# An antibody Fv against the nickel-binding domain of an archaeal NikR

Binding a polar surface is costly, because each charged or hydrogen-bonding group that gives up water needs a partner in return. This site, on the nickel-binding C-terminal domain of an archaeal NikR-type transcription factor protein, mixes acidic side chains and exposed loop backbone with small nonpolar patches. All structures and binding effects here are computed, and none is measured in a laboratory.

Target: MAASITISYERDATKGQISEIQHSFGDIISTFLHAHVDEDYCLEVIVVKGEADTIRKLVDAFRTNEYISQIKVSILKTPKKPST

Starting Fv: VH: QVQLQESGPGLVKPSETLSLTCTVSGGSISDDDDLWGWIRQPPGKGLEWIGSILGSGSTFYNPSLKSRVTISVDTSKNQFSLKMNSMTAADTAVYYCARIGYYERYGRYVRERSVFEYWGQGTLVTVSS VL: QSALTQPPSVSGAPGQRVAISCTGSSADIAVRSRKHWYQQLPRTAPKLLIYGNSRRPSGVPDRFSGSQSGTSASLVITGLQPEDEADYFCQSHDYLAITWVFGTGTKVTVL

Predicted complex (target, then binder):
């Protein structure tokens, strides 16, 4: 299973706390992008691949984290077979 | 304004299952990002978090209670519920339902996901034969 | 036992300043996370008094203030009034274990 998880958080308050969650799920994180939304908030897009249950646990960890302002999740279906 | 009201029996026999319901009015329980909680307080004692549930149905439990607690949501009735098995005298307490807060920060309303802003009035549950 | 320890009681005369500590082990994520404070009047539900360490919800008087330094958080009441006689709880959250933790509680007595 694969997904993209987009989170926003306050620029100055949350770097360690967000990193701790990502470190705990390092086995499923393929890559991430960090950007600024505006002067107060940061945006991260986290691309994950792994067991659906583990991905759900990461999403739940963000949805219950006091340092996360917004979260959006897009589920990606794994291709079954390559075309010939 | 969001309001919460607990309902259920005030008396439970030892070893039986407690079943409580929290009815939400003035707001909806269906947002996947909203967090709802159950907290209890034995008479004359402190507050103990029992568990929480996201509007999506994901649950989180106090490890000391996890083996006997189930929390669920019924979006069609705008309710969430607590079931606690194997009740004993030590479980006599006031039971509260609660919801996280929304606060304005930097011109936006954001969730304070770790704080409970809205509380029900509480319901006393006595465990006695 | 709660990870967040408060003094069992504090007291002061009207007009005085009282402070309530909320402390624990630095090994606990909940101890290092944002602190919230609740006032509980007799036979009533807790009411949010301070959130995010130091922020006051609308309607809470500015004589209530909160702060956090390291593993210690504090609620301060200045200009103590008879209606402030209540129980006060700090509260935090372990964002990795996804648990909520209340402090042991403090009874404030107005002399």
């Amino acid at each position: 299973m694969a997904a993209s998880i987009t989170i926003s958080y306050e620029r100055d308050a949350t770097k360690g706390q967000i990193s701790e969650i990502q470190h705990s799920f390092g086995d499923i994180i393929s890559t991430f992008l960090h950007a600024h939304v505006d002067e107060d908030y940061c945006l991260e897009v986290i691309v994950v691949k792994g067991e659906a249950d583990t991905i759900r646990k990461l999403v739940d960890a963000f949805r219950t984290n006091e340092y996360i302002s917004q979260i959006k999740v897009s589920i990606l279906k794994t291709p079954k077979k390559p075309s010939t | 304004q969001v309001q919460l009201q607990e309902s259920g029996p005030g008396l439970v026999k030892p070893s039986e299952t407690l079943s409580l319901t929290c009815t939400v009015s003035g707001g909806s329980i269906s947002d996947d990002d909203d967090l709802w909680g159950w907290i209890r307080q034995p008479p004359g004692k402190g507050l103990e978090w029992i568990g929480s549930i996201l509007g999506s149905g994901s649950t989180f439990y106090n490890p000391s209670l996890k083996s006997r607690v189930t929390i669920s949501v019924d979006t069609s009735k705008n309710q969430f519920s607590l079931k606690m098995n194997s009740m004993t005298a030590a479980d006599t307490a006031v039971y509260y339902c609660a919801r996280i807060g929304y606060y304005e920060r930097y011109g936006r309303y954001v969730r304070e996901r770790s704080v409970f802003e809205y509380w029900g009035q509480g319901t006393l549950v006595t465990v006695s034969s | 036992q709660s990870a967040l320890t408060q003094p069992p009681s504090v007291s002061g005369a009207p007009g005085q300043r009282v402070a309530i500590s909320c402390t624990g082990s630095s090994a606990d994520i909940a101890v290092r996370s944002r602190k919230h404070w609740y006032q509980q009047l007799p036979r009533t539900a807790p009411k949010l008094l301070i959130y995010g360490n130091s922020r006051r919800p609308s309607g809470v008087p500015d004589r209530f203030s909160g702060s956090q330094s390291g593993t210690s958080a504090s609620l301060v009441i200045t200009g103590l009034q008879p209606e402030d006689e209540a129980d006060y709880f700090c509260q935090s959250h372990d964002y990795l274990a996804i648990t909520w933790v209340f402090g042991t509680g403090t009874k404030v007595t107005v002399l």

Numbering runs sequentially along each chain, rather than by an antibody scheme. Binder residues are marked VH or VL; unmarked residues belong to the target. Each variant is built on and compared with the working design, the best so far.

## The helix at D60 and its surroundings

VH F60→N replaces a CDR-H2 ring that rests against the target's D60 and T64. The variant ranks worse. Asparagine hydrogen-bonds to D60 but gives up the packing, and VL H93 loses its bond to the T64 backbone. The new polar contact apparently does not repay those losses.

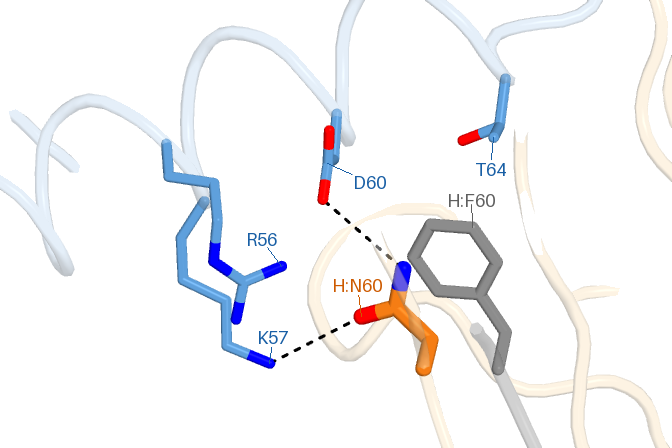
VH F60→N near R56, K57, D60 and T64, with the old side chain gray, the new one orange and target residues blue. Throughout, dashed lines are the polar contacts of just the one model drawn; the description keeps to bonds found in a majority of the models.

The next variant combines VH L35→I, VH W36→L, VH S56→T and VL Y95→F. VH L35 packs against T64, VH W36 has no steady contact, VH S56 grazes R63, and VL Y95 lies on Q17, E20 and I21, hydrogen-bonding to E20. The set is predicted to improve binding and becomes the working design. Phenylalanine keeps the packing without the hydroxyl, which seems dispensable. VH S114 and VL R34 gain hydrogen bonds to E66, while VH D33 loses its salt bridge to R63. No single mutation can take the credit.

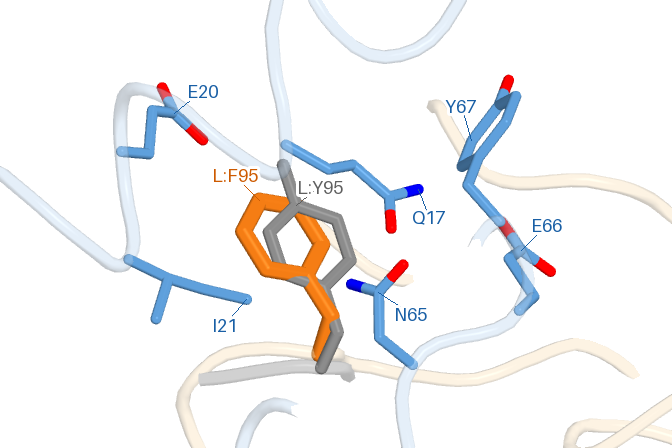
VL Y95→F beside Q17, E20, I21 and the N65–Y67 loop.

VH F60→W, VH R105→S, VH S114→A and VL R34→E come together. VH F60 now packs only on D60, both arginines form salt bridges with E10, and VH S114 and VL R34 hydrogen-bond to E66. This variant ranks far worse, with no reliable pose. Removing both positive charges and adding a carboxylate near E10 and E66 is a plausible cause.

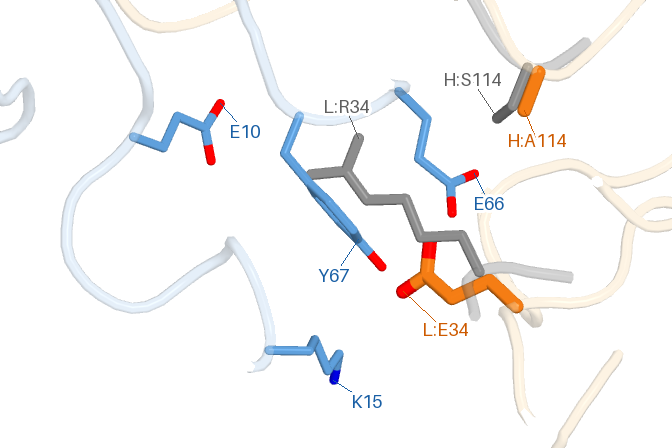
VL R34→E and VH S114→A with E10, K15, E66 and Y67.

VH F60→H, alone, changes the ring that leans on D60. It is predicted to stabilize the complex and is carried forward. Histidine both packs against D60 and hydrogen-bonds to it, probably combining what phenylalanine and asparagine offer separately. Nearby, the VH D33 salt bridge to R63 returns, VH T56 settles against R63, and VL I98 reaches D60.

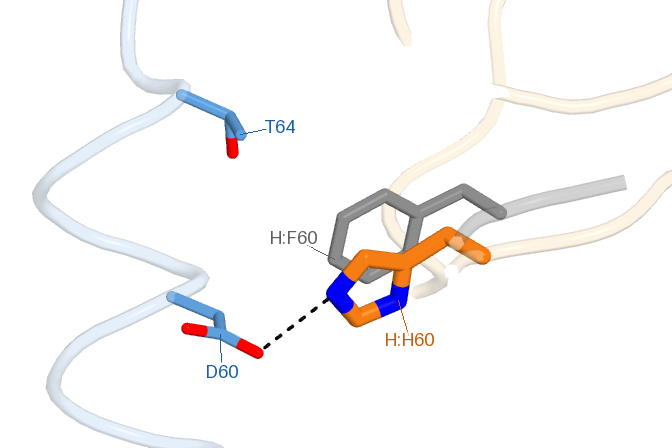
VH F60→H with D60 and T64.

## The E66 loop and the flanking helices

Another variant carries VH S114→K, VL R34→K, VL I98→T and VL W100→I. VH S114 bonds to E66, and VL R34 links E10 with the E66–Y67 loop. VL I98 covers D60, A61 and T64, and VL W100 also lies on T64. The combination is expected to hurt badly, and no dependable pose emerges. Smaller side chains may leave T64 poorly covered, and lysine may not reproduce arginine's hydrogen bonds.

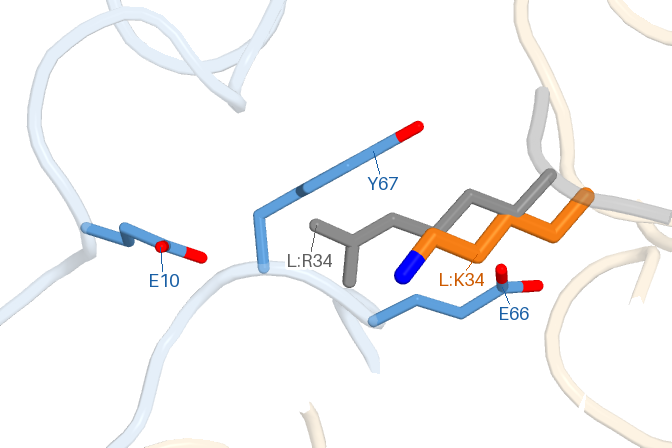
VL R34→K with E10, E66 and Y67.

VH D32→L, VH I35→V, VH R108→Y and VH S114→R alter, respectively, a marginal contact with R63, packing on T64, a salt bridge to D38 with packing on Y41, and the bond to E66. Together they are predicted to impair binding. Valine only skims T64, tyrosine finds no steady partner, and the new arginine lies against E66 without a salt bridge. VH R113 also loses its bond to the R63 backbone. Any of these losses could contribute.

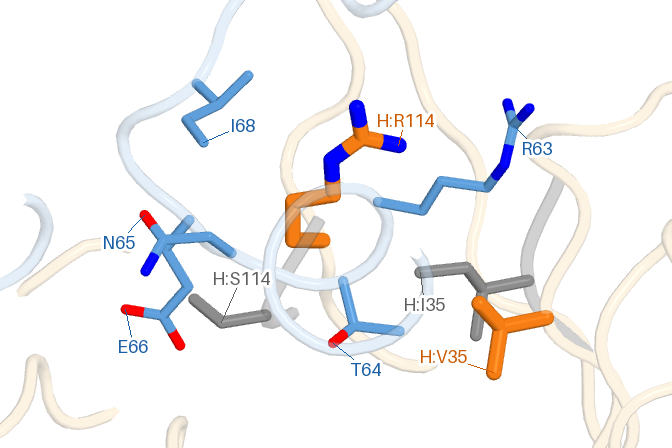
VH S114→R and VH I35→V with R63, T64, N65, E66 and I68.

VH I35→L, VH V110→M, VL F95→H and VL L96→Y all change packing residues. The VH pair touches T64 and S69, respectively, and the VL pair meets at I21, with VL F95 extending over Q17 and E20. The result ranks far worse and lacks a credible pose. VH L35 is compatible with the starting complex, so the more polar rings over I21 are likelier suspects, though neither is isolated.

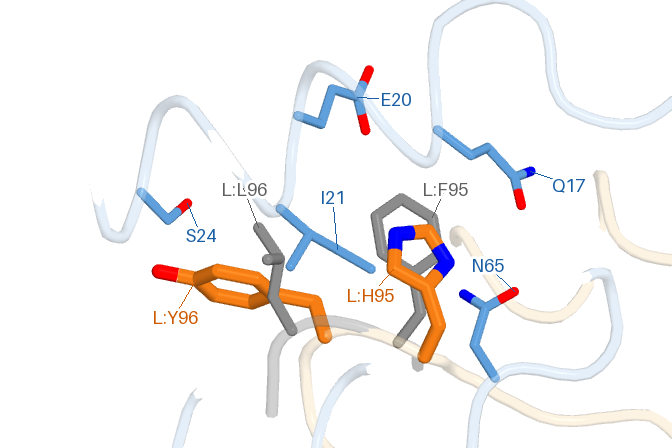
VL F95→H and VL L96→Y with Q17, E20, I21, S24 and N65.

Next come VH R108→V, VH R113→K, VL R34→S and VL I98→W. VH R113 hydrogen-bonds to the backbone of R63, I68 and S69 while packing on T64, N65 and I68. VH R108 holds D38, VL R34 holds E10 and E66, and VL I98 sits on the helix at A61. The prediction is strongly harmful, with no trustworthy pose. Lysine's compact amine probably cannot span the carbonyls that a broad guanidinium reaches, and the other arginine losses may add to the damage.

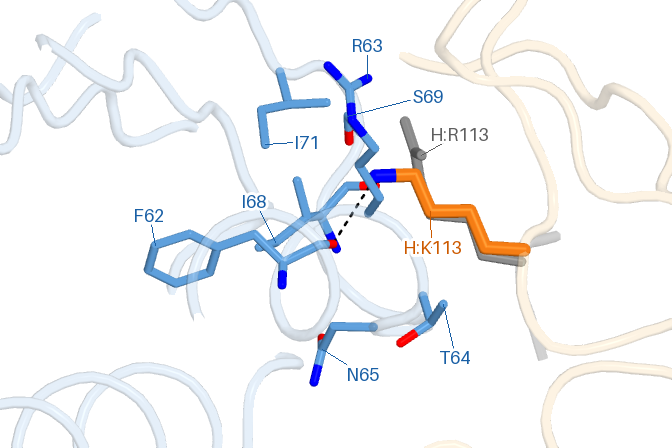
VH R113→K with F62–N65, I68, S69 and I71.

VH R105→W and VL R34→F replace the arginines paired with E10. They come with VL H93→N, at a bond to the T64 backbone, and VL F95→L, at the ring over Q17, E20 and I21. The variant is predicted to destabilize the complex severely. Tryptophan packs on Y41 and phenylalanine stays against E66 and Y67, but neither can pair with E10. Asparagine loses the T64 bond, leucine shifts away from I21, and VH R108 lets go of D38. Aromatic packing seems a poor exchange for these interactions.

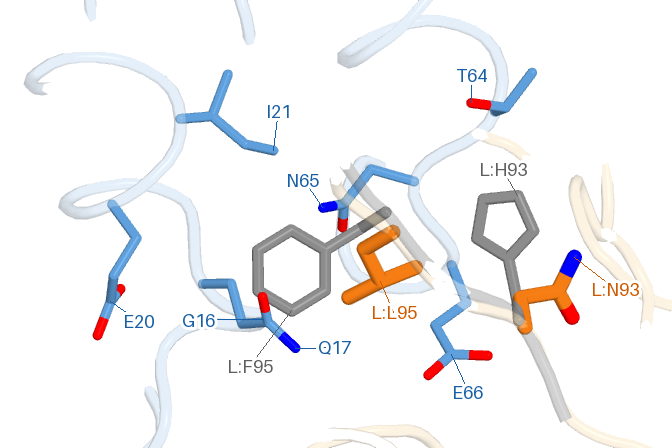
VL F95→L and VL H93→N with G16, Q17, E20, I21 and T64–E66.

## The edges of the site, from R56 to Y41

VH S58→W changes only a serine that hydrogen-bonds to D60. It ranks worse. The indole packs against R56 and makes no bond to D60, suggesting that a small donor suits this position better than added surface.

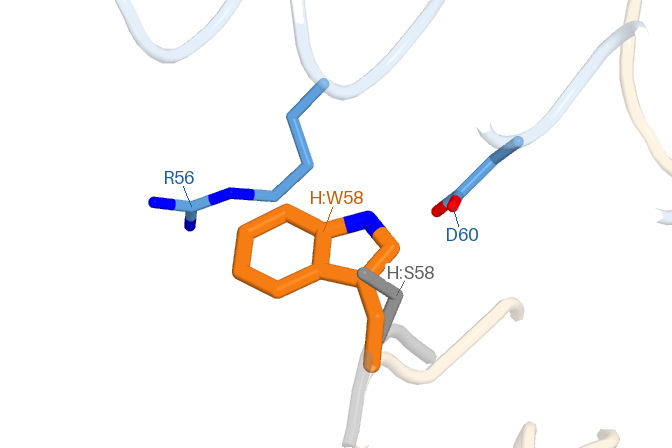
VH S58→W with R56 and D60.

Of the residues changed by VH E104→I, VH Y106→F, VH Y109→L and VL I29→P, only VH Y106 touches the target steadily, at E10, D40 and Y41. The set is expected to help and joins the working design. Phenylalanine keeps that packing, and the other new residues still make no steady contact. Hydrogen bonds appear elsewhere: VH Y103 to E10, VL S33 to Q17, and VL H93 to T64. Altered loop shapes or less negative charge near an acidic surface could be responsible, but the effects cannot be separated.

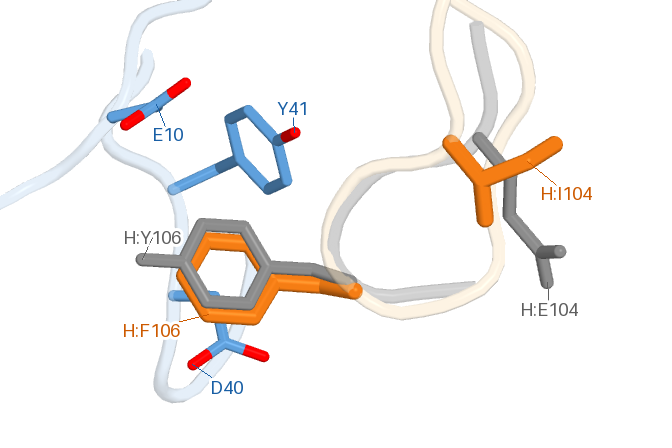
VH Y106→F and VH E104→I with E10, D40 and Y41.

VH Y103→K, VH F106→Y, VH R113→H and VL R32→Y affect, in turn, the bond to E10, the packing around Y41, the backbone bonds from R63 to S69, and a salt bridge with E20. Binding is predicted to suffer. The restored VH Y106 packs as before, but VH K103 and VL Y32 have no steady partners. Histidine bonds to the backbone of R63 and N65, apparently too short to do so at I68 and S69.

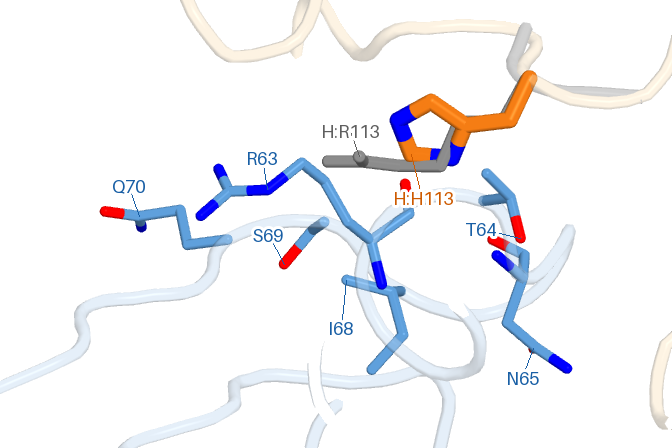
VH R113→H with R63–N65 and I68–Q70.

## The helices at T64 and Q17

VH D33→G, VH R105→K, VL S33→R and VL I98→V are introduced together. The old residues supply salt bridges to R63 and E10, a hydrogen bond to Q17, and packing across D60, A61 and T64, respectively. The variant ranks far worse. Lysine keeps the E10 salt bridge and VL R33 adds one to E20, but the R63 pairing and the Q17 bond are gone, and valine reaches only T64. The added salt bridge apparently cannot offset these scattered losses.

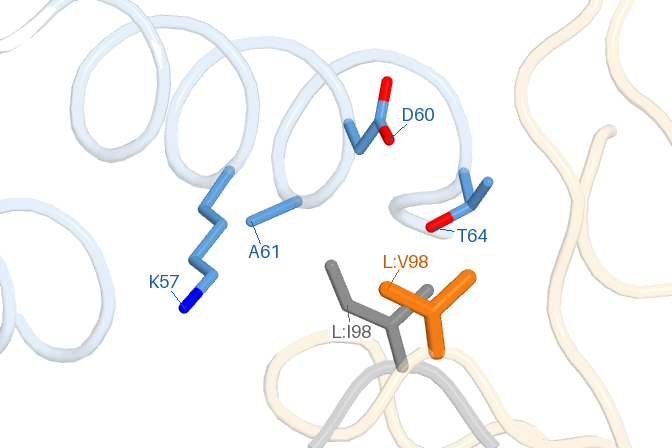
VL I98→V with K57, D60, A61 and T64.

VH Y103→V and VL F95→P replace the donor to E10 and the ring over Q17, E20 and I21. VH V115→L and VH E117→F accompany them at positions without steady target contact. The combination is predicted to be harmful. Valine cannot bond to E10 and proline touches only Q17, both likely costs. VH E112 also comes close to E66, where the like charges may repel.

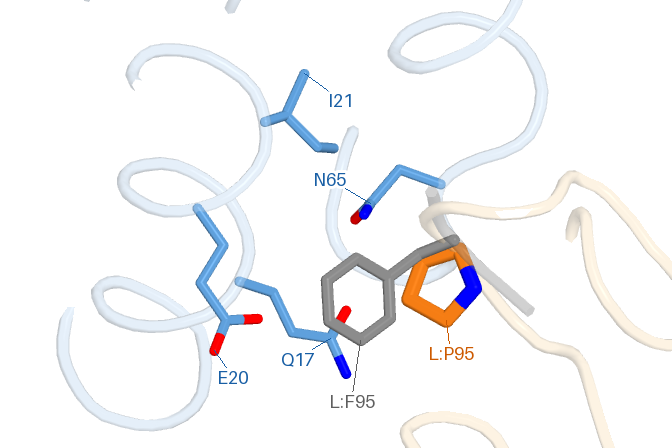
VL F95→P with Q17, E20, I21 and N65.

Another set comprises VH H60→Y, VH R113→W, VL R34→Y and VL F95→Y. These positions face D60, the R63–S69 backbone, E10 with the E66 loop, and the helix at E20. It is predicted to impair binding greatly. VH Y60 still packs on and bonds to D60, and VL Y95 regains its bond to E20. However, tryptophan merely brushes E66, and VL Y34 keeps only packing. The lost arginine networks are the likeliest explanation, so this says little against VH Y60 or VL Y95.

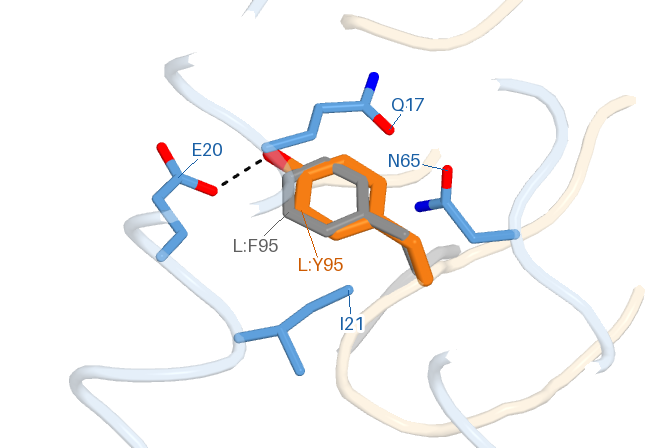
VL F95→Y with Q17, E20, I21 and N65.

VL S33→Y is a single mutation of the serine bonded to Q17. It ranks far worse. Tyrosine hardly reaches E20, and the neighbors rearrange: VL R32 loses its E20 salt bridge, VL R34 switches its salt bridge from E10 to E66, and VH Y103 loses its bond to E10. A large side chain probably displaces CDR-L1, which would also fit the poor showing of the variant containing VL R33.

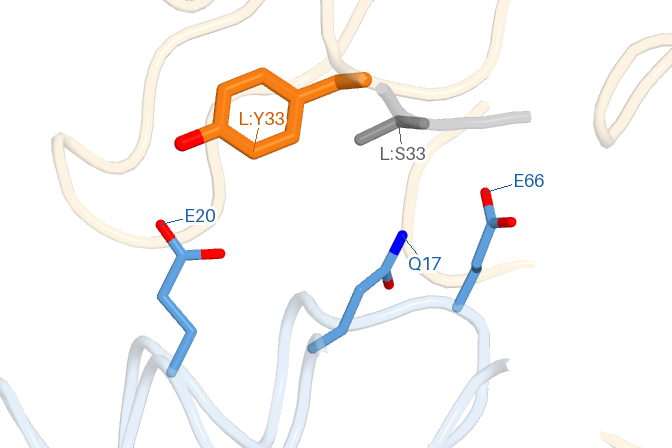
VL S33→Y with Q17, E20 and E66.

## The Y41 strand and the I21 patch

VH H60→Q, VH F106→E, VH V110→R and VL H93→Q change the residues at D60, at E10, D40 and Y41, at S69, and at T64, respectively. The set is expected to hurt. VH Q60 bonds to D60 without packing, as asparagine does, and VL Q93 retains only the backbone bond to T64. The glutamate and arginine scarcely meet the target, and VH R108 loses D38. A carboxylate is probably unwelcome beside E10 and D40.

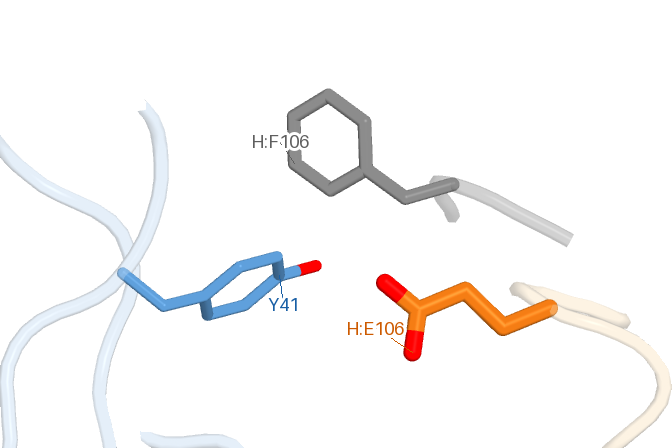
VH F106→E near Y41, with the old binder laid onto the new pose.

VH T56→P, VH Y103→W, VL F95→L and VL L96→A alter packing on R63, the bond to E10, and both residues covering I21. The variant ranks far worse and yields no convincing pose. Shrinking both VL side chains may uncover I21, though the VH mutations could contribute too.

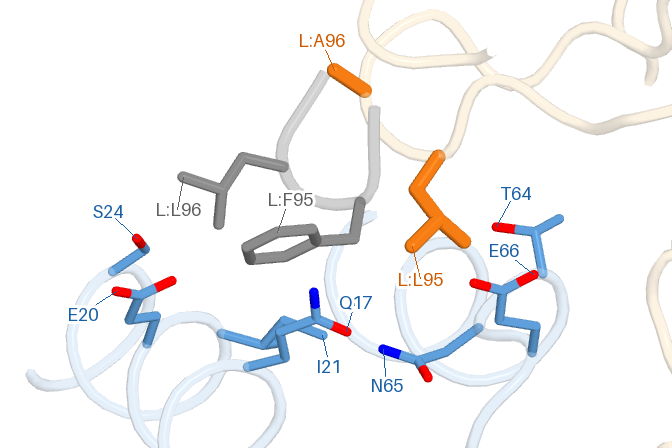
VL F95→L and VL L96→A with Q17, E20, I21, S24 and T64–E66.

## What this surface asks of a binder

The best design ranks far better than the start, and its predicted interface is confident. It carries VH L35→I, W36→L, S56→T, F60→H, E104→I, Y106→F and Y109→L, along with VL I29→P and Y95→F.

Final Fv: VH: QVQLQESGPGLVKPSETLSLTCTVSGGSISDDDDILGWIRQPPGKGLEWIGSILGTGSTHYNPSLKSRVTISVDTSKNQFSLKMNSMTAADTAVYYCARIGYYIRFGRLVRERSVFEYWGQGTLVTVSS VL: QSALTQPPSVSGAPGQRVAISCTGSSADPAVRSRKHWYQQLPRTAPKLLIYGNSRRPSGVPDRFSGSQSGTSASLVITGLQPEDEADYFCQSHDFLAITWVFGTGTKVTVL

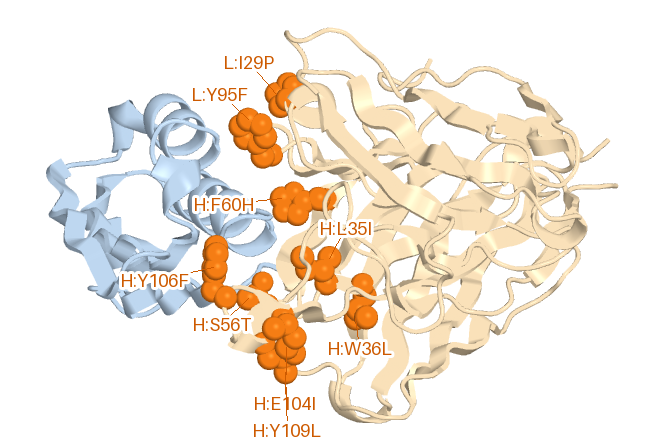
The final complex, with the target pale blue, the binder pale orange, and side chains that differ from the start as orange spheres.

The clearest preferences come from single mutations. At D60, the predictions favor VH H60, a compact ring that also hydrogen-bonds, alongside the small donor VH S58. Facing Q17, they favor the small VL S33 over a bulky aromatic.

The remaining preferences are inferred from grouped mutations. The predictions favor arginine at VH 113 and VL 34, where it engages the backbone between R63 and S69. Every variant replacing either ranks lower, even with lysine. They also favor positive partners for E10, D38 and E20 (VH R105, VH R108 and VL R32), VH D33 opposite R63, and hydrogen bonds from VH Y103, VH S114 and VL H93. Nonpolar cover comes from VL F95 and VL L96 over I21, from VH I35, VH L54, VL I98 and VL W100 around T64, and from VH F106 against Y41.

The predictions argue against trimming that cover, placing carboxylates near E10, D40 or E66, and exchanging well-placed serines or arginines for large rings.